Designing a minibinder against Drosophila Neurexin-4

Our target is the F5/8 type C domain of Neurexin-4 from Drosophila melanogaster: CNQPLMERAVLTATSSLTERGPDKARLNGNAAWTPVENTYNHFLTLDLGDPRMVRKIATMGRMHTDEFVTEYIVQYSDDGEFWRSYVNPTSEPQMFKGNSDGNSIHYNVFEVPIIAQWVRINPTRWHDRISMRVELYGC

We start from this minibinder of 90 residues: MSTKERFKLIAKVFESVFGAGYLVIEAVSPEGILSIFAYKDPDTKIRVDLVLEGESIVYIIGEGPPREIRFSEENIRELAEEVKRLLDAL

Here is the predicted structure of the unmutated complex.
């Protein structure tokens, strides 16, 4: 249970710059999703098509740049409208460490797997500009 | 109205009151506590913990005293507006 899950996923976002839409957020691409503004209220949403068990997330920034997300939270939903946050043991939203450059991959493991069809990522800290590529792993 | 539906209404009203420019995050504990975290920027946030008690909501803003309101959209909106005013003052 460690397969990439996003091949057929539908990716959407709150906003994006021209040619930096959610479709550019796939991990093996050479661009990234970049929202219009460097602000706190942006989401990249991953519709997996069916409920999946999600065990791990990988992130990257924008290749060959200093634009990357350094911290994010993860939310998930079973109806696409009501969102739960992935939480730490004290029931606070888990702040996941993100990237430290635009090119390197960083992994985070969901100790309690997410079971959901919709997963979204909310960048909470970044260097220079929010830019993100992502993959989910599970079954 | 189920617990999930009532929590969804509370979260929806908070998101509506705060609007653009804020980040509102909800989490539900195993004990059935709804926590709403509202951020005006990455370093400035306020937390509200809420439980459903019959037809009432018992809640705590930050580390303040417990308070109680009747479950209704109007009362939830007033609470969300108070939380927004407190956050804006930080």
């Amino acid at each position: 249970c460690n397969q990439p899950l996003m091949e057929r996923a539908v990716l959407t976002a709150t906003s994006s710059l021209t040619e930096r839409g959610p479709d550019k957020a796939r991990l093996n691409g050479n661009a990234a999703w970049t929202p219009v503004e460097n602000t706190y209220n942006h989401f990249l949403t991953l519709d997996l098509g069916d409920p999946r068990m999600v065990r791990k997330i990988a992130t990257m920034g924008r290749m060959h740049t200093d634009e990357f997300v350094t911290e994010y939270i993860v939310q998930y939903s079973d109806d696409g409208e009501f969102w739960r946050s992935y939480v730490n043991p004290t029931s606070e939203p888990q702040m996941f460490k993100g990237n430290s450059d635009g090119n390197s991959i960083h992994y985070n493991v969901f100790e309690v797997p997410i079971i959901a069809q919709w997963v979204r990522i909310n960048p909470t800290r970044w260097h220079d500009r929010i830019s993100m590529r992502v993959e989910l792993y599970g079954c | 109205m189920s617990t999930k539906e009532r929590f969804k209404l509370i979260a929806k009203v908070f998101e509506s009151v705060f609007g653009a420019g804020y980040l509102v995050i909800e989490a539900v504990s195993p004990e059935g506590i709804l926590s709403i975290f509202a951020y005006k920027d990455p370093d400035t946030k306020i937390r509200v913990d809420l439980v459903l008690e019959g037809e009432s909501i018992v809640y705590i803003i930050g580390e303040g005293p417990p308070r109680e309101i009747r479950f209704s959209e109007e009362n939830i909106r007033e609470l969300a507006e108070e939380v927004k005013r407190l956050l804006d003052a930080l």

The site combines strands and loops. The target's strands supply residues such as Ile73, Asn122 and Arg125. Its loops supply Tyr40, Asn41 and a stretch from Asp78 to Met95 that mixes charged, polar and hydrophobic side chains.

Every structure and every binding effect here is a computational prediction, not a measurement. We compare each variant with the baseline, meaning the best design so far.

We begin with K4T, D41L and P42F, after which predicted binding deteriorates. These substitutions remove charges from the binder's first helix and second strand and replace a loop proline. Neither this variant nor the starting design has a reliable placement on the target, so contacts cannot tell us why.

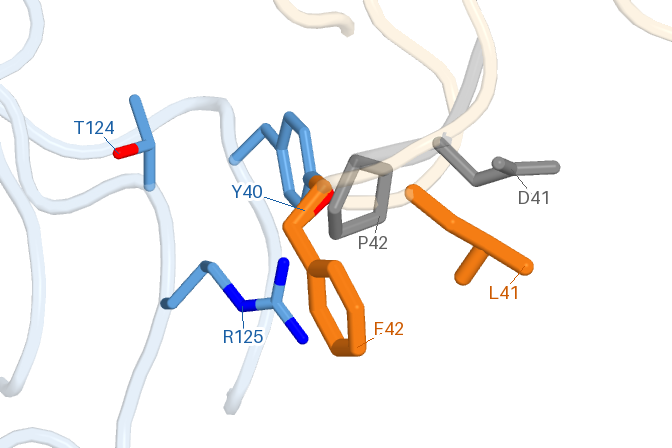
P42F and D41L near target Tyr40, Thr124 and Arg125, with old side chains in gray, new ones in orange and target residues in blue. The close-ups each come from a single predicted structure, whose polar contacts are dashed; a bond that most other predictions lack is treated as absent in the text.

With K8M, F37K and Y39M introduced, the computed affinity falls. The first helix loses a positive charge and the second strand loses two aromatic rings. That may remove useful packing surface, but the binder's position remains uncertain.

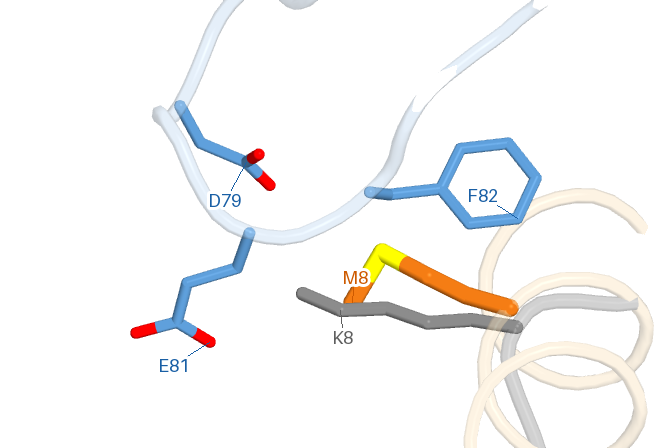
K8M, shown with target Asp79, Glu81 and Phe82.

If we apply K4N, G21T and R47N, the binder is expected to bind less strongly. Asparagine replaces basic residues in the first helix and third strand, and threonine replaces a flexible loop glycine. Again we have no dependable interface to interpret.

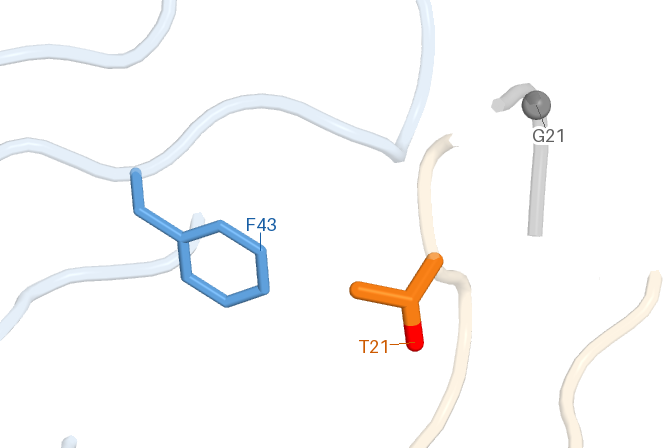
G21T near target Phe43, with the old binder laid onto the new pose.

Modelled binding after E26V and F37E deteriorates. In effect, a negative charge moves from the binder's first strand to its second, at the cost of an aromatic ring. No clear arrangement on the target emerges, and we cannot separate the two effects.

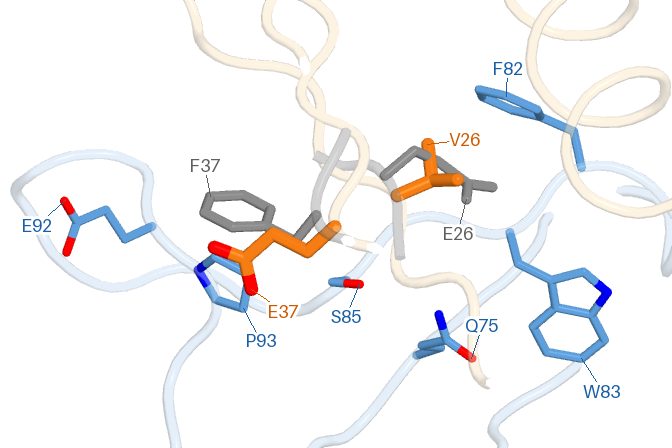
E26V and F37E among target Gln75, Phe82, Trp83, Ser85, Glu92 and Pro93.

With I25V, G62A and N75D, the predicted affinity drops. A side chain on the first strand gets shorter, a loop gains a methyl group and the second helix gains a charge. Without a trustworthy complex, the cost goes unexplained.

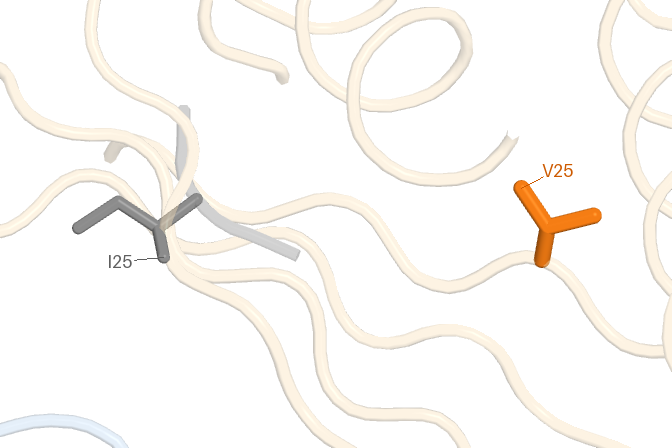
I25V, with the old binder laid onto the new pose and no target residue close enough to draw.

Given Y22T, E26W and P30Y, the binder is expected to bind about as strongly as before. One loop loses an aromatic side chain, while the first strand and another loop each gain one. The added surface does not settle the binder onto the target, and we keep the baseline.

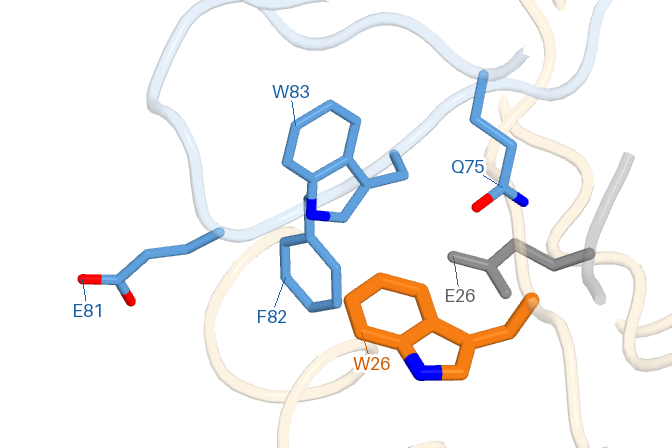
E26W beside target Gln75, Glu81, Phe82 and Trp83.

After I25E and D43Y, computed binding weakens. A hydrophobic position on the first strand becomes acidic, and an acidic loop position becomes aromatic. Burying a charge is generally costly, although the placement is too uncertain to say that happens here.

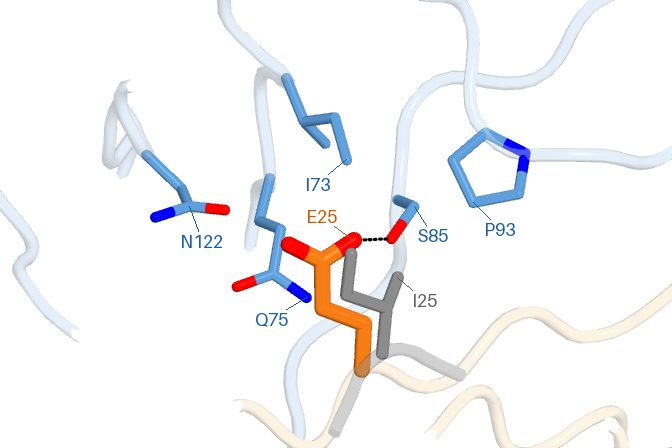
I25E with target Ile73, Gln75, Ser85, Pro93 and Asn122.

With K4L and R47D in place, the modelled affinity falls. Leucine replaces a lysine in the first helix and a charge on the third strand is reversed. A more negative binder might suit the target's acidic loop poorly, but no firm contacts support that idea.

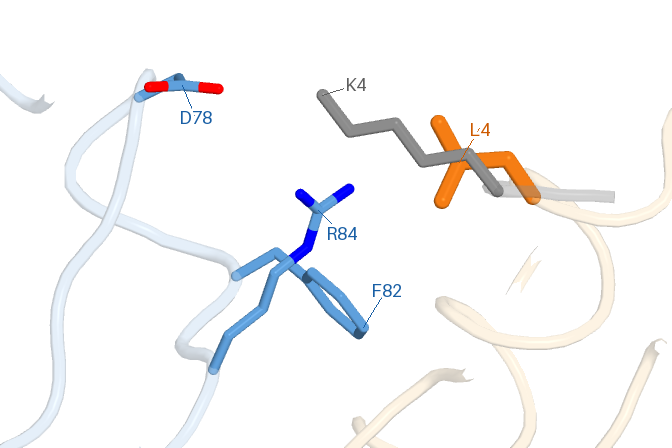
K4L alongside target Asp78, Phe82 and Arg84.

If we make Y22A, L23N and A27F, the binder is predicted to hold the target about equally well. Hydrophobic bulk leaves a loop and the start of the first strand, and appears farther along that strand. The interface stays unresolved, and the starting design is still our baseline.

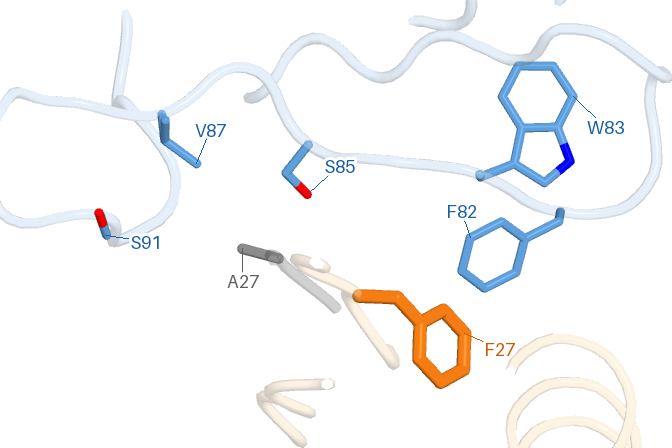
A27F with target Phe82, Trp83, Ser85, Val87 and Ser91.

Predicted binding after S29Y, F37M and P42N deteriorates. The binder's first strand gains a ring, its second loses one, and a loop gives up a rigid proline. With the placement still in doubt, contacts offer no explanation.

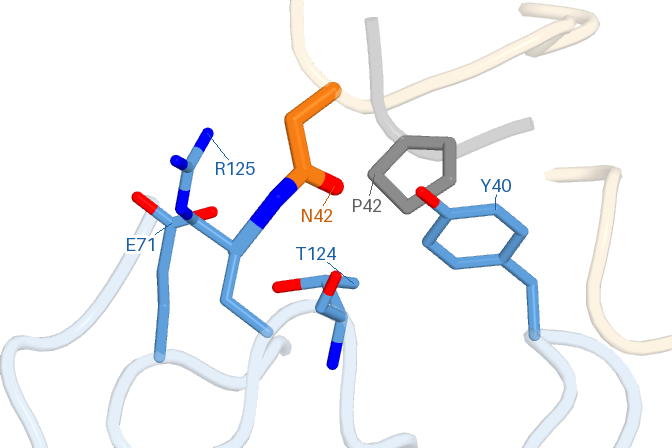
P42N near target Tyr40, Glu71, Thr124 and Arg125.

With K4Y, A20P and P66A introduced, the computed affinity rises greatly, and the binder takes up a well-defined position. Its Tyr4, in the first helix, hydrogen bonds to target Asp79 and rests against both that residue and target Phe82. In the binder's loops, Pro20 only grazes target Asn41, and Ala66 makes no lasting contact.

Tyrosine offers a ring for packing and a hydroxyl for hydrogen bonding, a combination that lysine, threonine, asparagine and leucine all lack. That is a plausible explanation, but none of these substitutions comes alone, and Pro20 could also help by stiffening its loop. We carry all three forward as the new baseline.

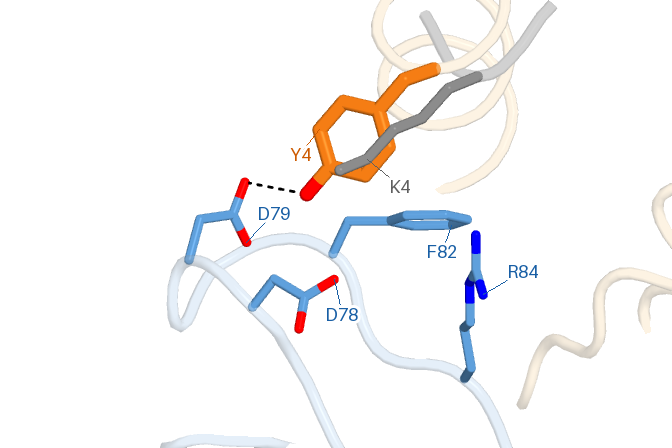
K4Y with target Asp78, Asp79, Phe82 and Arg84.

If we add E26T, V28Y and P42F, the binder is expected to bind less strongly. On its first strand, Glu26 lies against target Phe82 and pairs backbone to backbone with target Ser85. Thr26 loses both contacts, though it keeps another hydrogen bond to Ser85 and adds one to the backbone of target Trp83. Binder Val28 touches target Phe82 and Arg84, whereas Tyr28 retains only Arg84. In the binder's loop, Phe42 keeps the proline's contact with target Arg125 but loses target Tyr40.

Elsewhere, binder Phe7 and Ala11 also leave Phe82, binder Leu23 shifts from target Phe43 to Thr124, and the backbone of binder Tyr22 gains a hydrogen bond to target Asn41. The bulkier side chains may disturb the fit around Phe82. We keep the baseline.

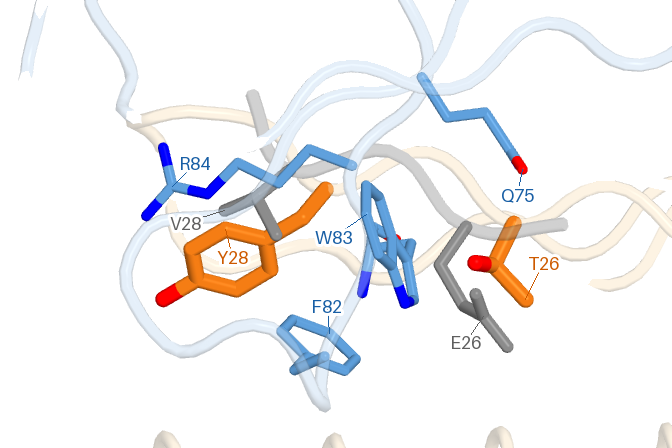
E26T and V28Y among target Gln75, Phe82, Trp83 and Arg84.

Modelled binding after G21N and E26A improves. In the binder's loop, Gly21 brushes target Asn41, while Asn21 has no persistent partner. Binder Ala26 gives up Phe82 and one hydrogen bond to Ser85, but preserves the backbone pairing that Thr26 loses. Removing a negative charge near the target's acidic loop may help, although these contacts alone do not explain the gain. Both substitutions join the baseline.

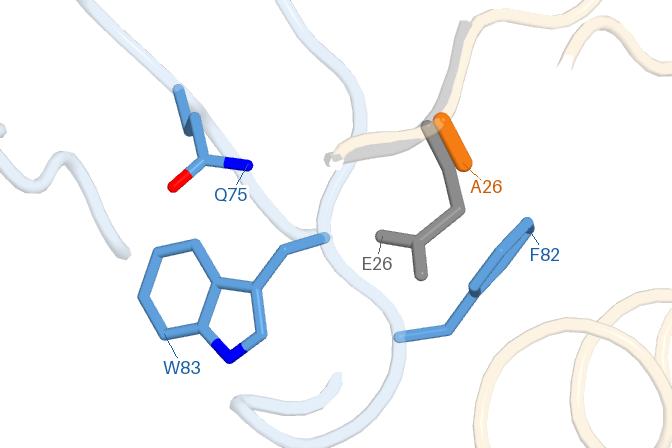
E26A beside target Gln75, Phe82 and Trp83.

With D41N, I60R and A89R, the predicted affinity rises. Binder Asn41, on the second strand, only skims target Tyr40, as the aspartate does. Position 60 on the fourth strand and position 89 on the second helix make no stable target contact before or after. The contacts leave the gain unexplained, though all three substitutions make the binder more positive, which may suit the site's acidic residues. We keep them together.

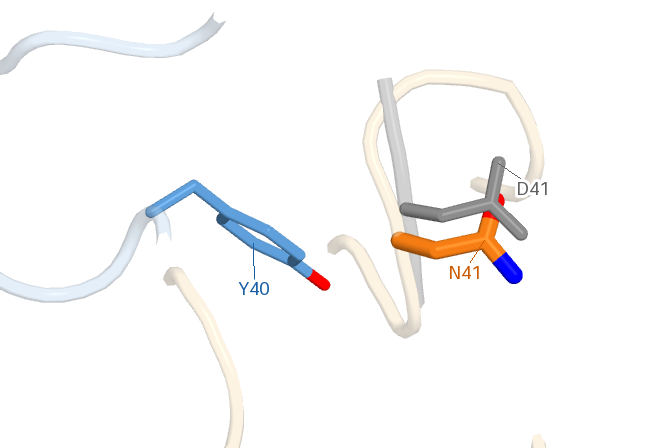
D41N next to target Tyr40.

Our best design therefore carries K4Y, A20P, G21N, E26A, D41N, I60R, P66A and A89R. It has a confidently modelled interface and is predicted to bind far better than the start: MSTYERFKLIAKVFESVFGPNYLVIAAVSPEGILSIFAYKNPDTKIRVDLVLEGESIVYRIGEGPAREIRFSEENIRELAEEVKRLLDRL

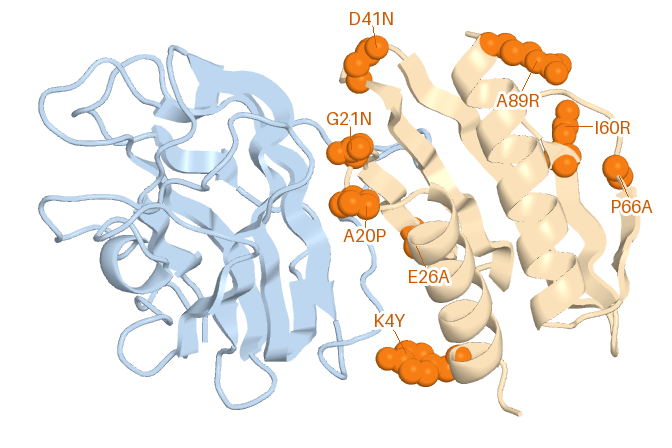
The final complex, with the target in pale blue, the binder in pale orange and side chains that differ from the start as orange spheres.

So what does this target want? The predictions favor enclosing target Phe82 with the binder's Tyr4, Phe7, Lys8, Ala11 and Val28. Beside that cluster they favor hydrogen bond donors and positive charge: binder Tyr4 bonds to target Asp79, binder Lys8 forms salt bridges with target Asp79 and Glu81, and binder Lys12 also pairs with Glu81.

Along the binder's strands, they favor a small residue at position 26 with its backbone paired to target Ser85, and hydrophobic or aromatic side chains nearby. Binder Leu23 meets target Tyr40 and Asn122, Ile25 meets target Ile73 and Pro93, Phe37 meets target Glu92 and Pro93, and Tyr39 meets target Tyr40 and Met95. From the binder's loops, the Pro20 backbone bonds to target Asn41, Pro42 rests on target Tyr40, and Asp43 forms a salt bridge with target Arg125.

The predictions argue against charges at binder positions 25 and 37, bulky rings at 28 and 42, and a more negative binder overall. Because every variant combines substitutions, each of those cautions remains an inference.